# Fitting an antibody to the surface loops of a bacterial lipoprotein

A site built largely from loops poses a mixed chemical problem. On this bacterial lipoprotein, backbone groups and asparagine amides lie among charged and aromatic side chains, and a binder must cover nonpolar surface while compensating the polar groups it takes out of water. The binder here is an antibody Fv, numbered sequentially along each chain.

Target sequence: MGSSAGNMPPTVKVAGGTLTDPQGLTLYTFDRDTAGKSACNGGCATNWPPLMAAPGTSAMGDYSVITRDDGAKQWAYRGKPLYRFSKDAKPGERTGDNFNNAWHAATP

Starting design: VH: QVQLVESGGGVVQPGRSLRLSCAASGFTFSDNDMHWVRQAPGKGLEWVAVILGGSGKTYSVDSVKGRFTISRDNSKNTLFLQMNSLRAEDTAVYYCAKEVLGDYGGNELDVWGQGTTVTVSS VL: QSVLTQPPSVSAAPGQKVTISCSGSSSISPVQDFSWYQQLPGTAPKLLIYDDNKRPSGIPDRFSGSKSGTSTTLGITGLQTGDEADYYCGTYDNSLKQPVFGGGTKLTVL

Here is the predicted structure of the unmutated complex.
Amino acid sequence: MGSSAGNMPPTVKVAGGTLTDPQGLTLYTFDRDTAGKSACNGGCATNWPPLMAAPGTSAMGDYSVITRDDGAKQWAYRGKPLYRFSKDAKPGERTGDNFNNAWHAATP
Amino acid sequence: QVQLVESGGGVVQPGRSLRLSCAASGFTFSDNDMHWVRQAPGKGLEWVAVILGGSGKTYSVDSVKGRFTISRDNSKNTLFLQMNSLRAEDTAVYYCAKEVLGDYGGNELDVWGQGTTVTVSS
Amino acid sequence: QSVLTQPPSVSAAPGQKVTISCSGSSSISPVQDFSWYQQLPGTAPKLLIYDDNKRPSGIPDRFSGSKSGTSTTLGITGLQTGDEADYYCGTYDNSLKQPVFGGGTKLTVL
């Protein structure tokens, strides 16, 4: 279940039953997103920073890469774009879970 | 430009049903979460239900669960509220409302219809 | 009890400033944002403030919002008789998993 194996992006870990970034900050999905497309841009993306993928990055296992409206690349898990939440202050916080009944902590 | 128009209200006896409609125009209806909010005479606003744009998932206030069903027909840009087993306390003006994506990703009701009145009395 | 508590009424003279408070219960996440709605007599509500302190297009800057913890305050300066209305705060309650509104505040301009 480690984050270092070849079917998981280096920027994704599993901790406490959720997907996290390398620092342990919870990753989220957004219900208004559609397959391969982020609806969260501009100020939304400031508050819910996308989990960015480096240009040229290939899909890994259940993870794929989408192109945002501004051309940047974002990781998606099982077709759902992944984000952090700017108001989570510490590893393990999930203050964005069920936010506006549209944001959900991503689970493996 | 964005417009919501409710219809289907009326006077009914307790235990009966009504179906409310909300005709939407001026925006991409299928992309937007749509809400019903009600206001009893002389009272404040009470959220009733939402149907999400992308997933189509629905949520409703506990007092209407099992009785009210929110739905949408994206091909006709129409939101519905099926209200079964109506009670006197369901008497209200019913508004449909459009959610806009704010900087935190939801729950700003930026456009409201004029409302349709439902009166439940014997 | 109400998740969001507002005073039932406030009043002030034309040209003055008034504030309307909205206090959230412990069920409101401290990171949650707030909105405000104006309802003029006989009309549908209108969005006045979103994301705590932002105004939709067409809302004059004499309307302002602020947030402190789980409470929000609507400020109105330069009061006009046309501001007489009911004002509702709104947010999302993560425990109830639904939007909630305050009970409303009737503003009278005397």
């Amino acid at each position: 279940m480690g984050s270092s194996a070849g079917n998981m992006p280096p920027t994704v870990k599993v901790a406490g039953g959720t997907l996290t970034d390398p620092q342990g900050l919870t990753l989220y999905t957004f219900d208004r997103d559609t397959a391969g497309k982020s609806a969260c841009n501009g100020g939304c993306a400031t508050n819910w920073p996308p989990l960015m993928a480096a240009p040229g990055t290939s899909a890994m296992g259940d993870y794929s890469v989408i192109t945002r409206d501004d051309g940047a690349k974002q990781w998606a898990y099982r077709g759902k774009p992944l984000y952090r939440f700017s108001k989570d202050a510490k590893p393990g916080e999930r203050t964005g879970d069920n936010f506006n009944n549209a944001w959900h902590a991503a689970t493996p | 430009q964005v417009q919501l128009v409710e219809s289907g209200g009326g006077v009914v006896q307790p235990g009966r049903s009504l179906r409310l409609s909300c005709a939407a125009s001026g925006f991409t209806f299928s992309d937007n979460d749509m809400h019903w909010v009600r206001q009893a005479p002389g009272k404040g606003l009470e959220w009733v239900a939402v149907i999400l744009g992308g997933s189509g998932k629905t949520y409703s206030v506990d007092s209407v669960k099992g009785r009210f069903t929110i739905s949408r027909d994206n091909s006709k840009n129409t939101l519905f509220l099926q209200m079964n087993s109506l009670r006197a306390e369901d008497t209200a003006v019913y508004y449909c409302a459009k959610e806009v994506l704010g900087d935190y990703g939801g729950n700003e009701l930026d456009v409201w219809g004029q409302g349709t009145t439902v009166t439940v009395s014997s | 009890q109400s998740v969001l508590t507002q005073p039932p009424s406030v009043s002030a003279a034309p040209g003055q400033k008034v504030t309307i408070s909205c206090s959230g219960s412990s069920s409101i996440s401290p990171v949650q944002d707030f909105s405000w709605y104006q309802q003029l007599p006989g009309t549908a509500p209108k969005l006045l403030i979103y994301d705590d302190n932002k105004r939709p297009s067409g809302i004059p800057d004499r309307f302002s919002g602020s947030k402190s913890g789980t409470s929000t305050t609507l400020g109105i300066t330069g009061l006009q008789t046309g501001d007489e209305a009911d004002y509702y705060c709104g947010t999302y309650d993560n425990s109830l998993k639904q939007p909630v509104f305050g009970g409303g505040t009737k503003l009278t301009v005397l």

All structures and outcomes below are model predictions, untested by experiment.

## The light-chain loops and the edge of CDR-H3

Relative to the starting design, light-chain Y92F in CDR-L3 is predicted to bind better. The starting antibody cannot be placed reliably on the target, whereas the mutant adopts a defined pose with F92 against target N100 and N101. Removing the hydroxyl may ease the fit of the ring, but with no earlier pose to compare, the cause is uncertain. Y92F is carried forward.

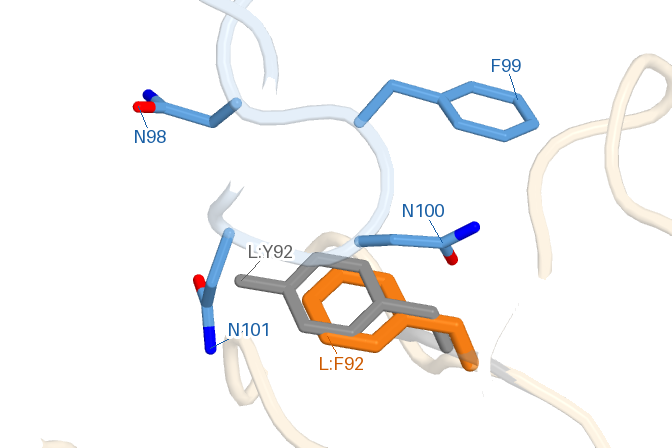
Light-chain Y92F beside target N98, F99, N100 and N101, with the old side chain gray, the new one orange and target residues blue. Each close-up shows one of several predicted models, with close polar atoms joined by dashes; the text follows the consensus of the predictions, so the two can differ.

In silico, heavy-chain D103E in CDR-H3 should leave affinity about unchanged. The aspartate rests on target G43 and forms a backbone hydrogen bond with target N47, while the longer glutamate only grazes target C44. New packing between light-chain V31 and target T95 may offset the loss. D103 is retained.

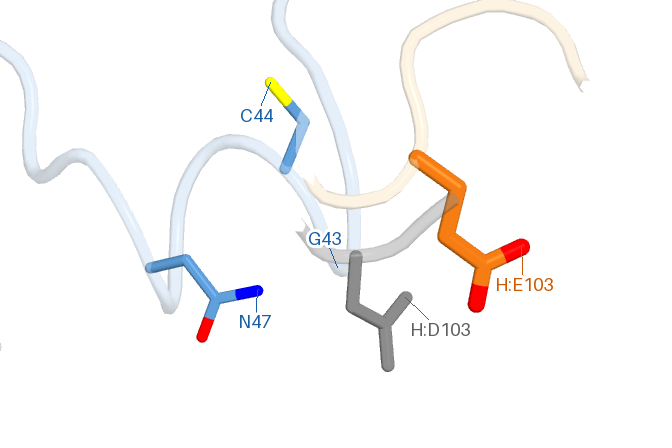
Heavy-chain D103E with target G43, C44 and N47.

When light-chain Q32Y is introduced into the best design so far, predicted binding declines sharply. This CDR-L1 glutamine lies against target F99 and hydrogen-bonds to target N100; with tyrosine, the complex has no dependable pose. A rigid ring probably cannot reproduce the reach and bonding geometry of the flexible amide, and Q32 stays.

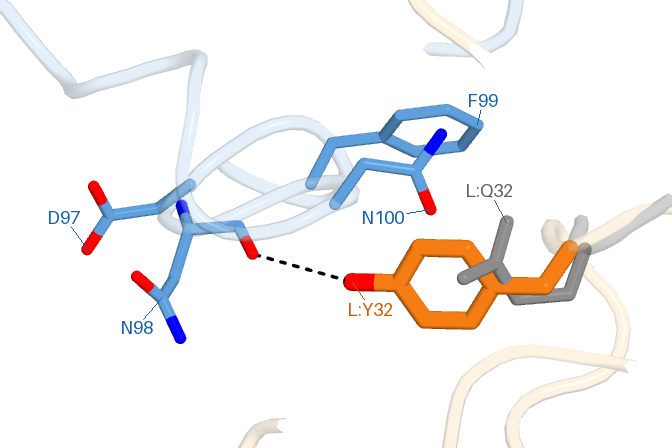
Light-chain Q32Y with target D97, N98, F99 and N100.

## CDR-H1 and the CDR3 loops

After heavy-chain D33S in CDR-H1, the computed affinity is higher. The aspartate packs against target R32 in a salt bridge, whereas serine scarcely reaches it. Heavy-chain L52 now meets that arginine, while heavy-chain S55 and K57 lose contacts with target D31. These changes do not readily explain the gain, although the salt bridge may have failed to repay the cost of dehydrating a carboxylate. D33S is kept.

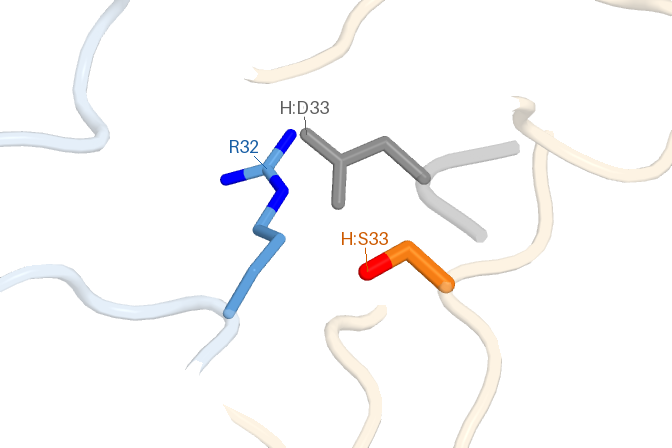
Heavy-chain D33S with target R32.

The heavy-chain G105L mutant is expected to bind less avidly than the best design so far. This CDR-H3 glycine brushes target F30, N100, A102 and W103; leucine instead lies on target N47 and W48, and the pose shifts. New bonds appear, including a salt bridge from light-chain D33 to target K87, but heavy-chain packing on target R32 and G43 is lost. The original pose apparently has no room for leucine, so glycine remains.

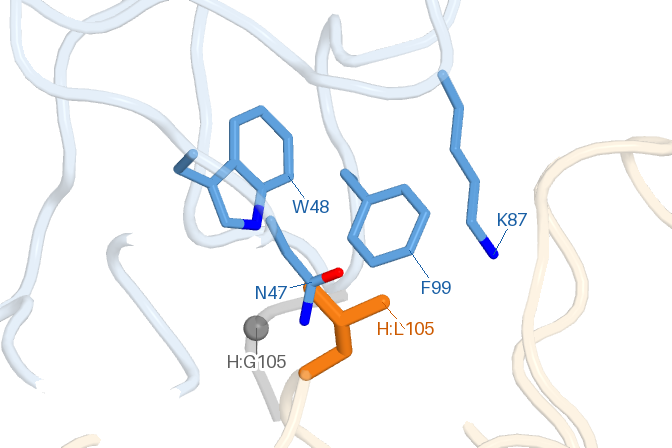
Heavy-chain G105L with target N47, W48, K87 and F99, the old binder superimposed on the new pose.

Relative to the best design so far, the light-chain reversion F92Y is predicted to bind about the same. Either ring sits against target N100 and N101. The hydroxyl is thus tolerated in a design carrying heavy-chain S33, which suggests that the earlier benefit of removing it depends on context. F92 stays in place.

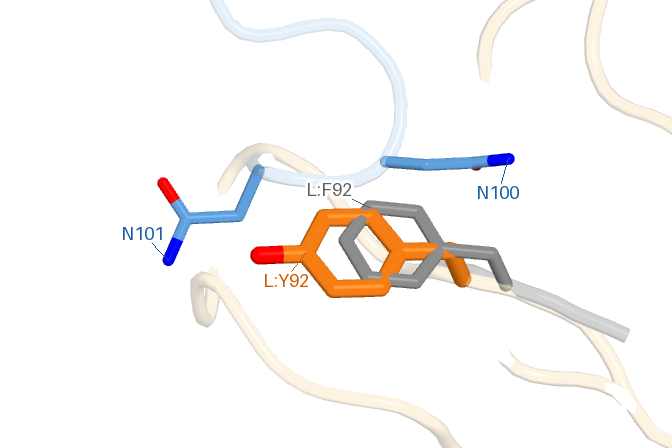
Light-chain F92Y with target N100 and N101.

## CDR-H2 and CDR-L1

In silico, heavy-chain L52S in CDR-H2 should raise affinity for the target. Leucine leans on target D31 and R32, whereas serine hydrogen-bonds to the backbone of target D31. Heavy-chain S55 also gains hydrogen bonds to that backbone, and heavy-chain D31 gains a backbone hydrogen bond with target R32. A small hydroxyl side chain seems to suit this polar loop better than a branched hydrocarbon. L52S joins the design.

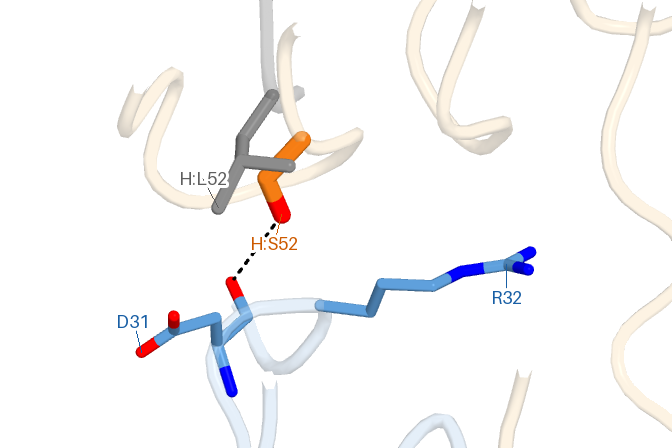
Heavy-chain L52S with target D31 and R32.

When light-chain Q32Y is introduced into this updated design, modelled binding declines. The complex keeps a defined pose this time, with both tyrosine and light-chain V31 against target F99. However, the glutamine's hydrogen bond to target N100 disappears, as does the backbone bond between heavy-chain G105 and target W103. Aromatic packing appears a poor exchange for these bonds, and the mutation is dropped.

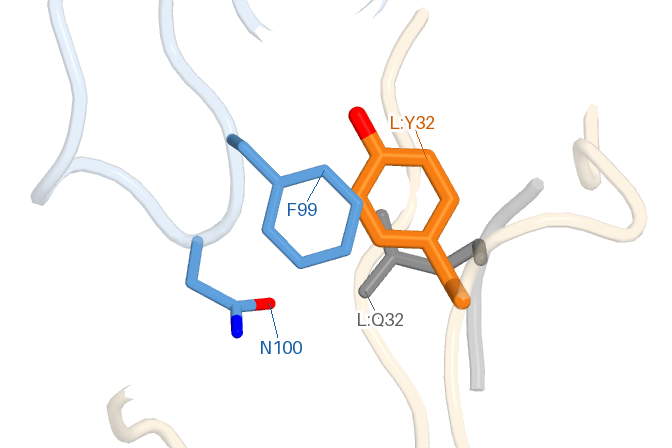
Light-chain Q32Y with target F99 and N100.

After light-chain V31L in CDR-L1, the expected affinity is lower. Valine fits against target F85, K87 and T95, but leucine keeps only K87. Backbone hydrogen bonds from heavy-chain Y104 and G105 to target W48 and W103, respectively, are also lost, suggesting that the longer side chain disturbs the seating of CDR-H3. Valine is retained.

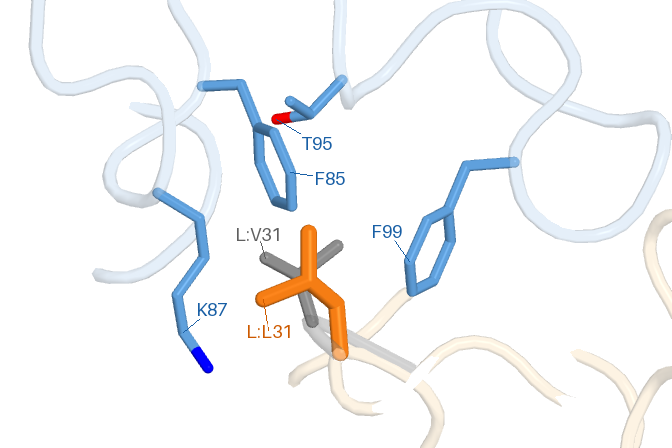
Light-chain V31L with target F85, K87, T95 and F99.

## Around target R32

The heavy-chain N32D mutant is expected to bind much as the best design so far does. The CDR-H1 asparagine makes only glancing contact with target R32, and aspartate forms a salt bridge with it. The cost of desolvating the charge, or the lost packing of heavy-chain S55 on target D31, may cancel the benefit. N32 stays.

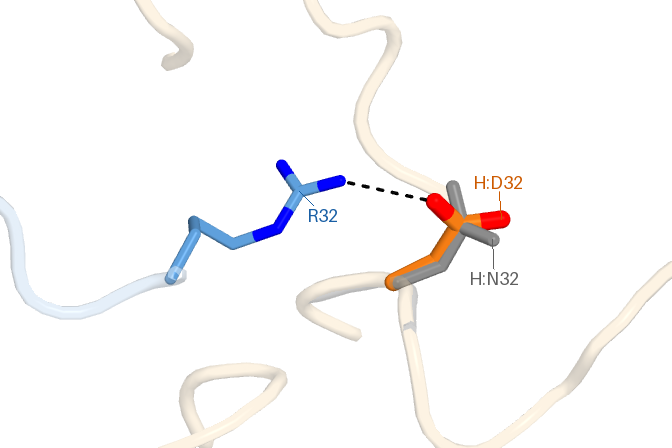
Heavy-chain N32D with target R32.

Relative to the best design so far, heavy-chain L101D in CDR-H3 is predicted to bind worse. Leucine covers target F30 and R32, and aspartate trades this packing for a salt bridge to the arginine. Heavy-chain Y104 gains contacts with target N47, F85 and W103, while heavy-chain G105 loses its bond to W103. Nonpolar contact beside an aromatic ring seems worth more here than a charge pair, and L101 is kept.

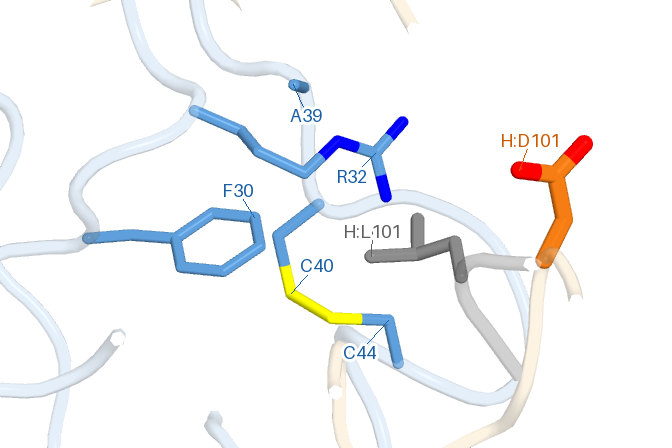
Heavy-chain L101D with target F30, R32, A39, C40 and C44.

## Backbone contacts at the heavy-chain loops

In silico, heavy-chain G106Y in CDR-H3 should lower affinity greatly. Glycine makes a backbone hydrogen bond to target N100, which tyrosine hardly contacts. Heavy-chain G105 and D31 also lose their bonds to target W103 and R32, respectively, despite new contacts for heavy-chain S33 and L101. The loop probably needs the small size or conformational freedom of glycine, which is retained.

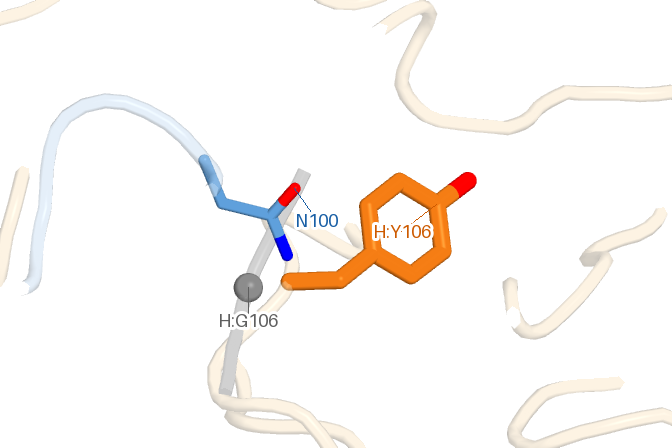
Heavy-chain G106Y with target N100.

When heavy-chain S52G is introduced into the best design so far, binding is predicted to decline. Glycine makes no lasting contact, and the backbone of target D31 loses hydrogen bonds from both heavy-chain S52 and S55. Since serine outperforms both leucine and glycine, its advantage probably depends on the hydroxyl as well as on reduced bulk. S52 remains.

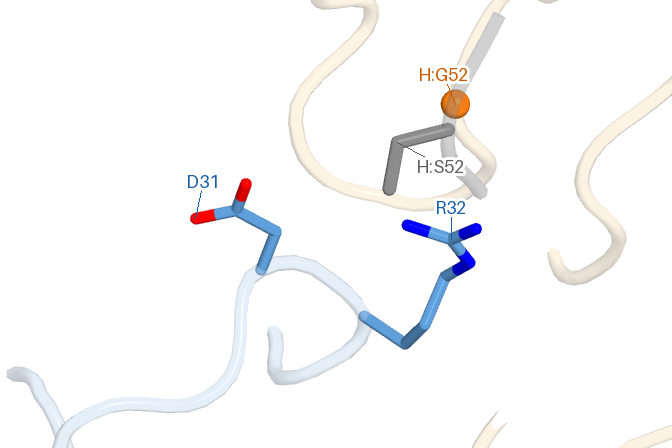
Heavy-chain S52G with target D31 and R32.

## The light-chain side of the interface

After light-chain Q98A in CDR-L3, the predicted affinity is higher. Both residues only skim target N101, so the contacts do not explain the difference. Alanine may favor a useful loop conformation, though this is conjecture. Q98A is carried forward.

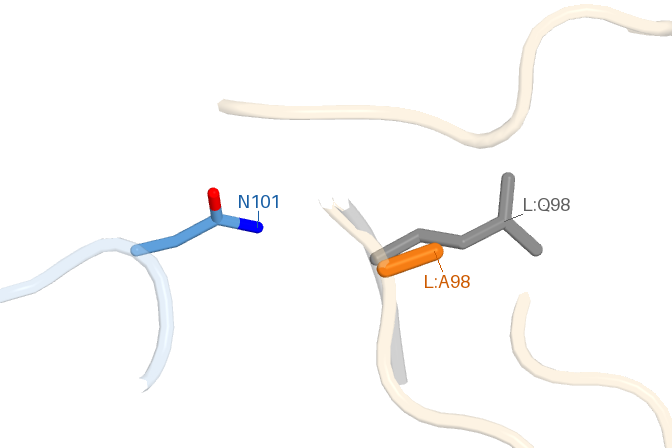
Light-chain Q98A with target N101.

The light-chain V31L mutant, made on this new background, is expected to bind less avidly than the best design so far. Leucine keeps target K87 but exchanges target F85 for T95. Heavy-chain Y104, G105 and G106 lose their respective backbone bonds to target W48, W103 and N100, although heavy-chain Y59 and Y104 form new hydrogen bonds. Both backgrounds thus suggest that valine fits F85 in a way that keeps CDR-H3 in register, and V31 stays.

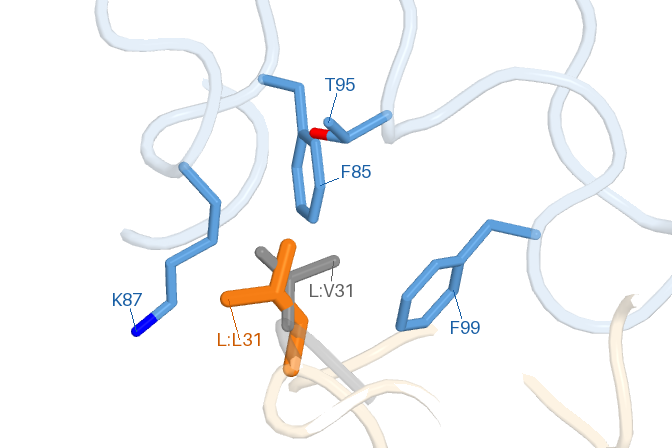
Light-chain V31L with target F85, K87, T95 and F99.

## The assembled interface

The best design overall combines heavy-chain D33S and L52S with light-chain Y92F and Q98A. It is predicted to bind far better than the starting antibody, and its interface is modelled with confidence.

Final design: VH: QVQLVESGGGVVQPGRSLRLSCAASGFTFSDNSMHWVRQAPGKGLEWVAVISGGSGKTYSVDSVKGRFTISRDNSKNTLFLQMNSLRAEDTAVYYCAKEVLGDYGGNELDVWGQGTTVTVSS VL: QSVLTQPPSVSAAPGQKVTISCSGSSSISPVQDFSWYQQLPGTAPKLLIYDDNKRPSGIPDRFSGSKSGTSTTLGITGLQTGDEADYYCGTFDNSLKAPVFGGGTKLTVL

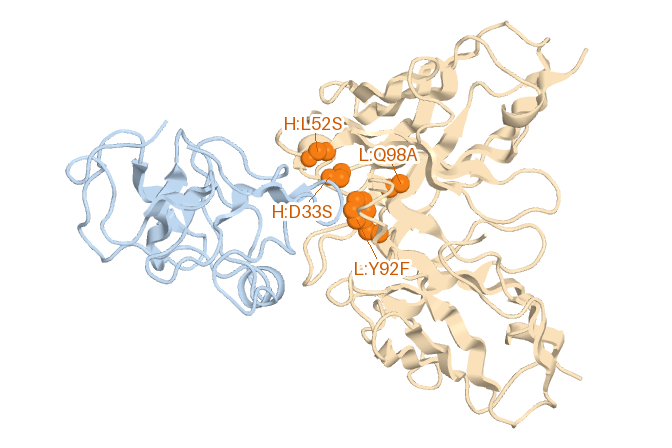
The final complex, with the target pale blue, the binder pale orange and side chains that differ from the start as orange spheres.

The predictions favor a binder that hydrogen-bonds closely along the target's loops and strands. In the heavy chain, Y104, G105 and G106 make backbone bonds with target W48, W103 and N100, with glycine preferred over the bulky residues tried at 105 and 106. S52 and S55 supply small hydroxyl side chains for the backbone of target D31, and nonpolar L101 covers target F30 and R32. Heavy-chain K57 and E99 pair with target D31 and R32, though neither is probed by mutation.

In the light chain, the models favor compact V31 against target F85 and K87, the Q32 amide beside target F99 and N100, an aromatic ring at 92, and alanine over glutamine at 98. They argue against enlarging light-chain 31 or 32, and against surrounding target R32 with further acids: aspartate offers no predicted gain at heavy-chain 32, and fares worse than serine at 33 and leucine at 101.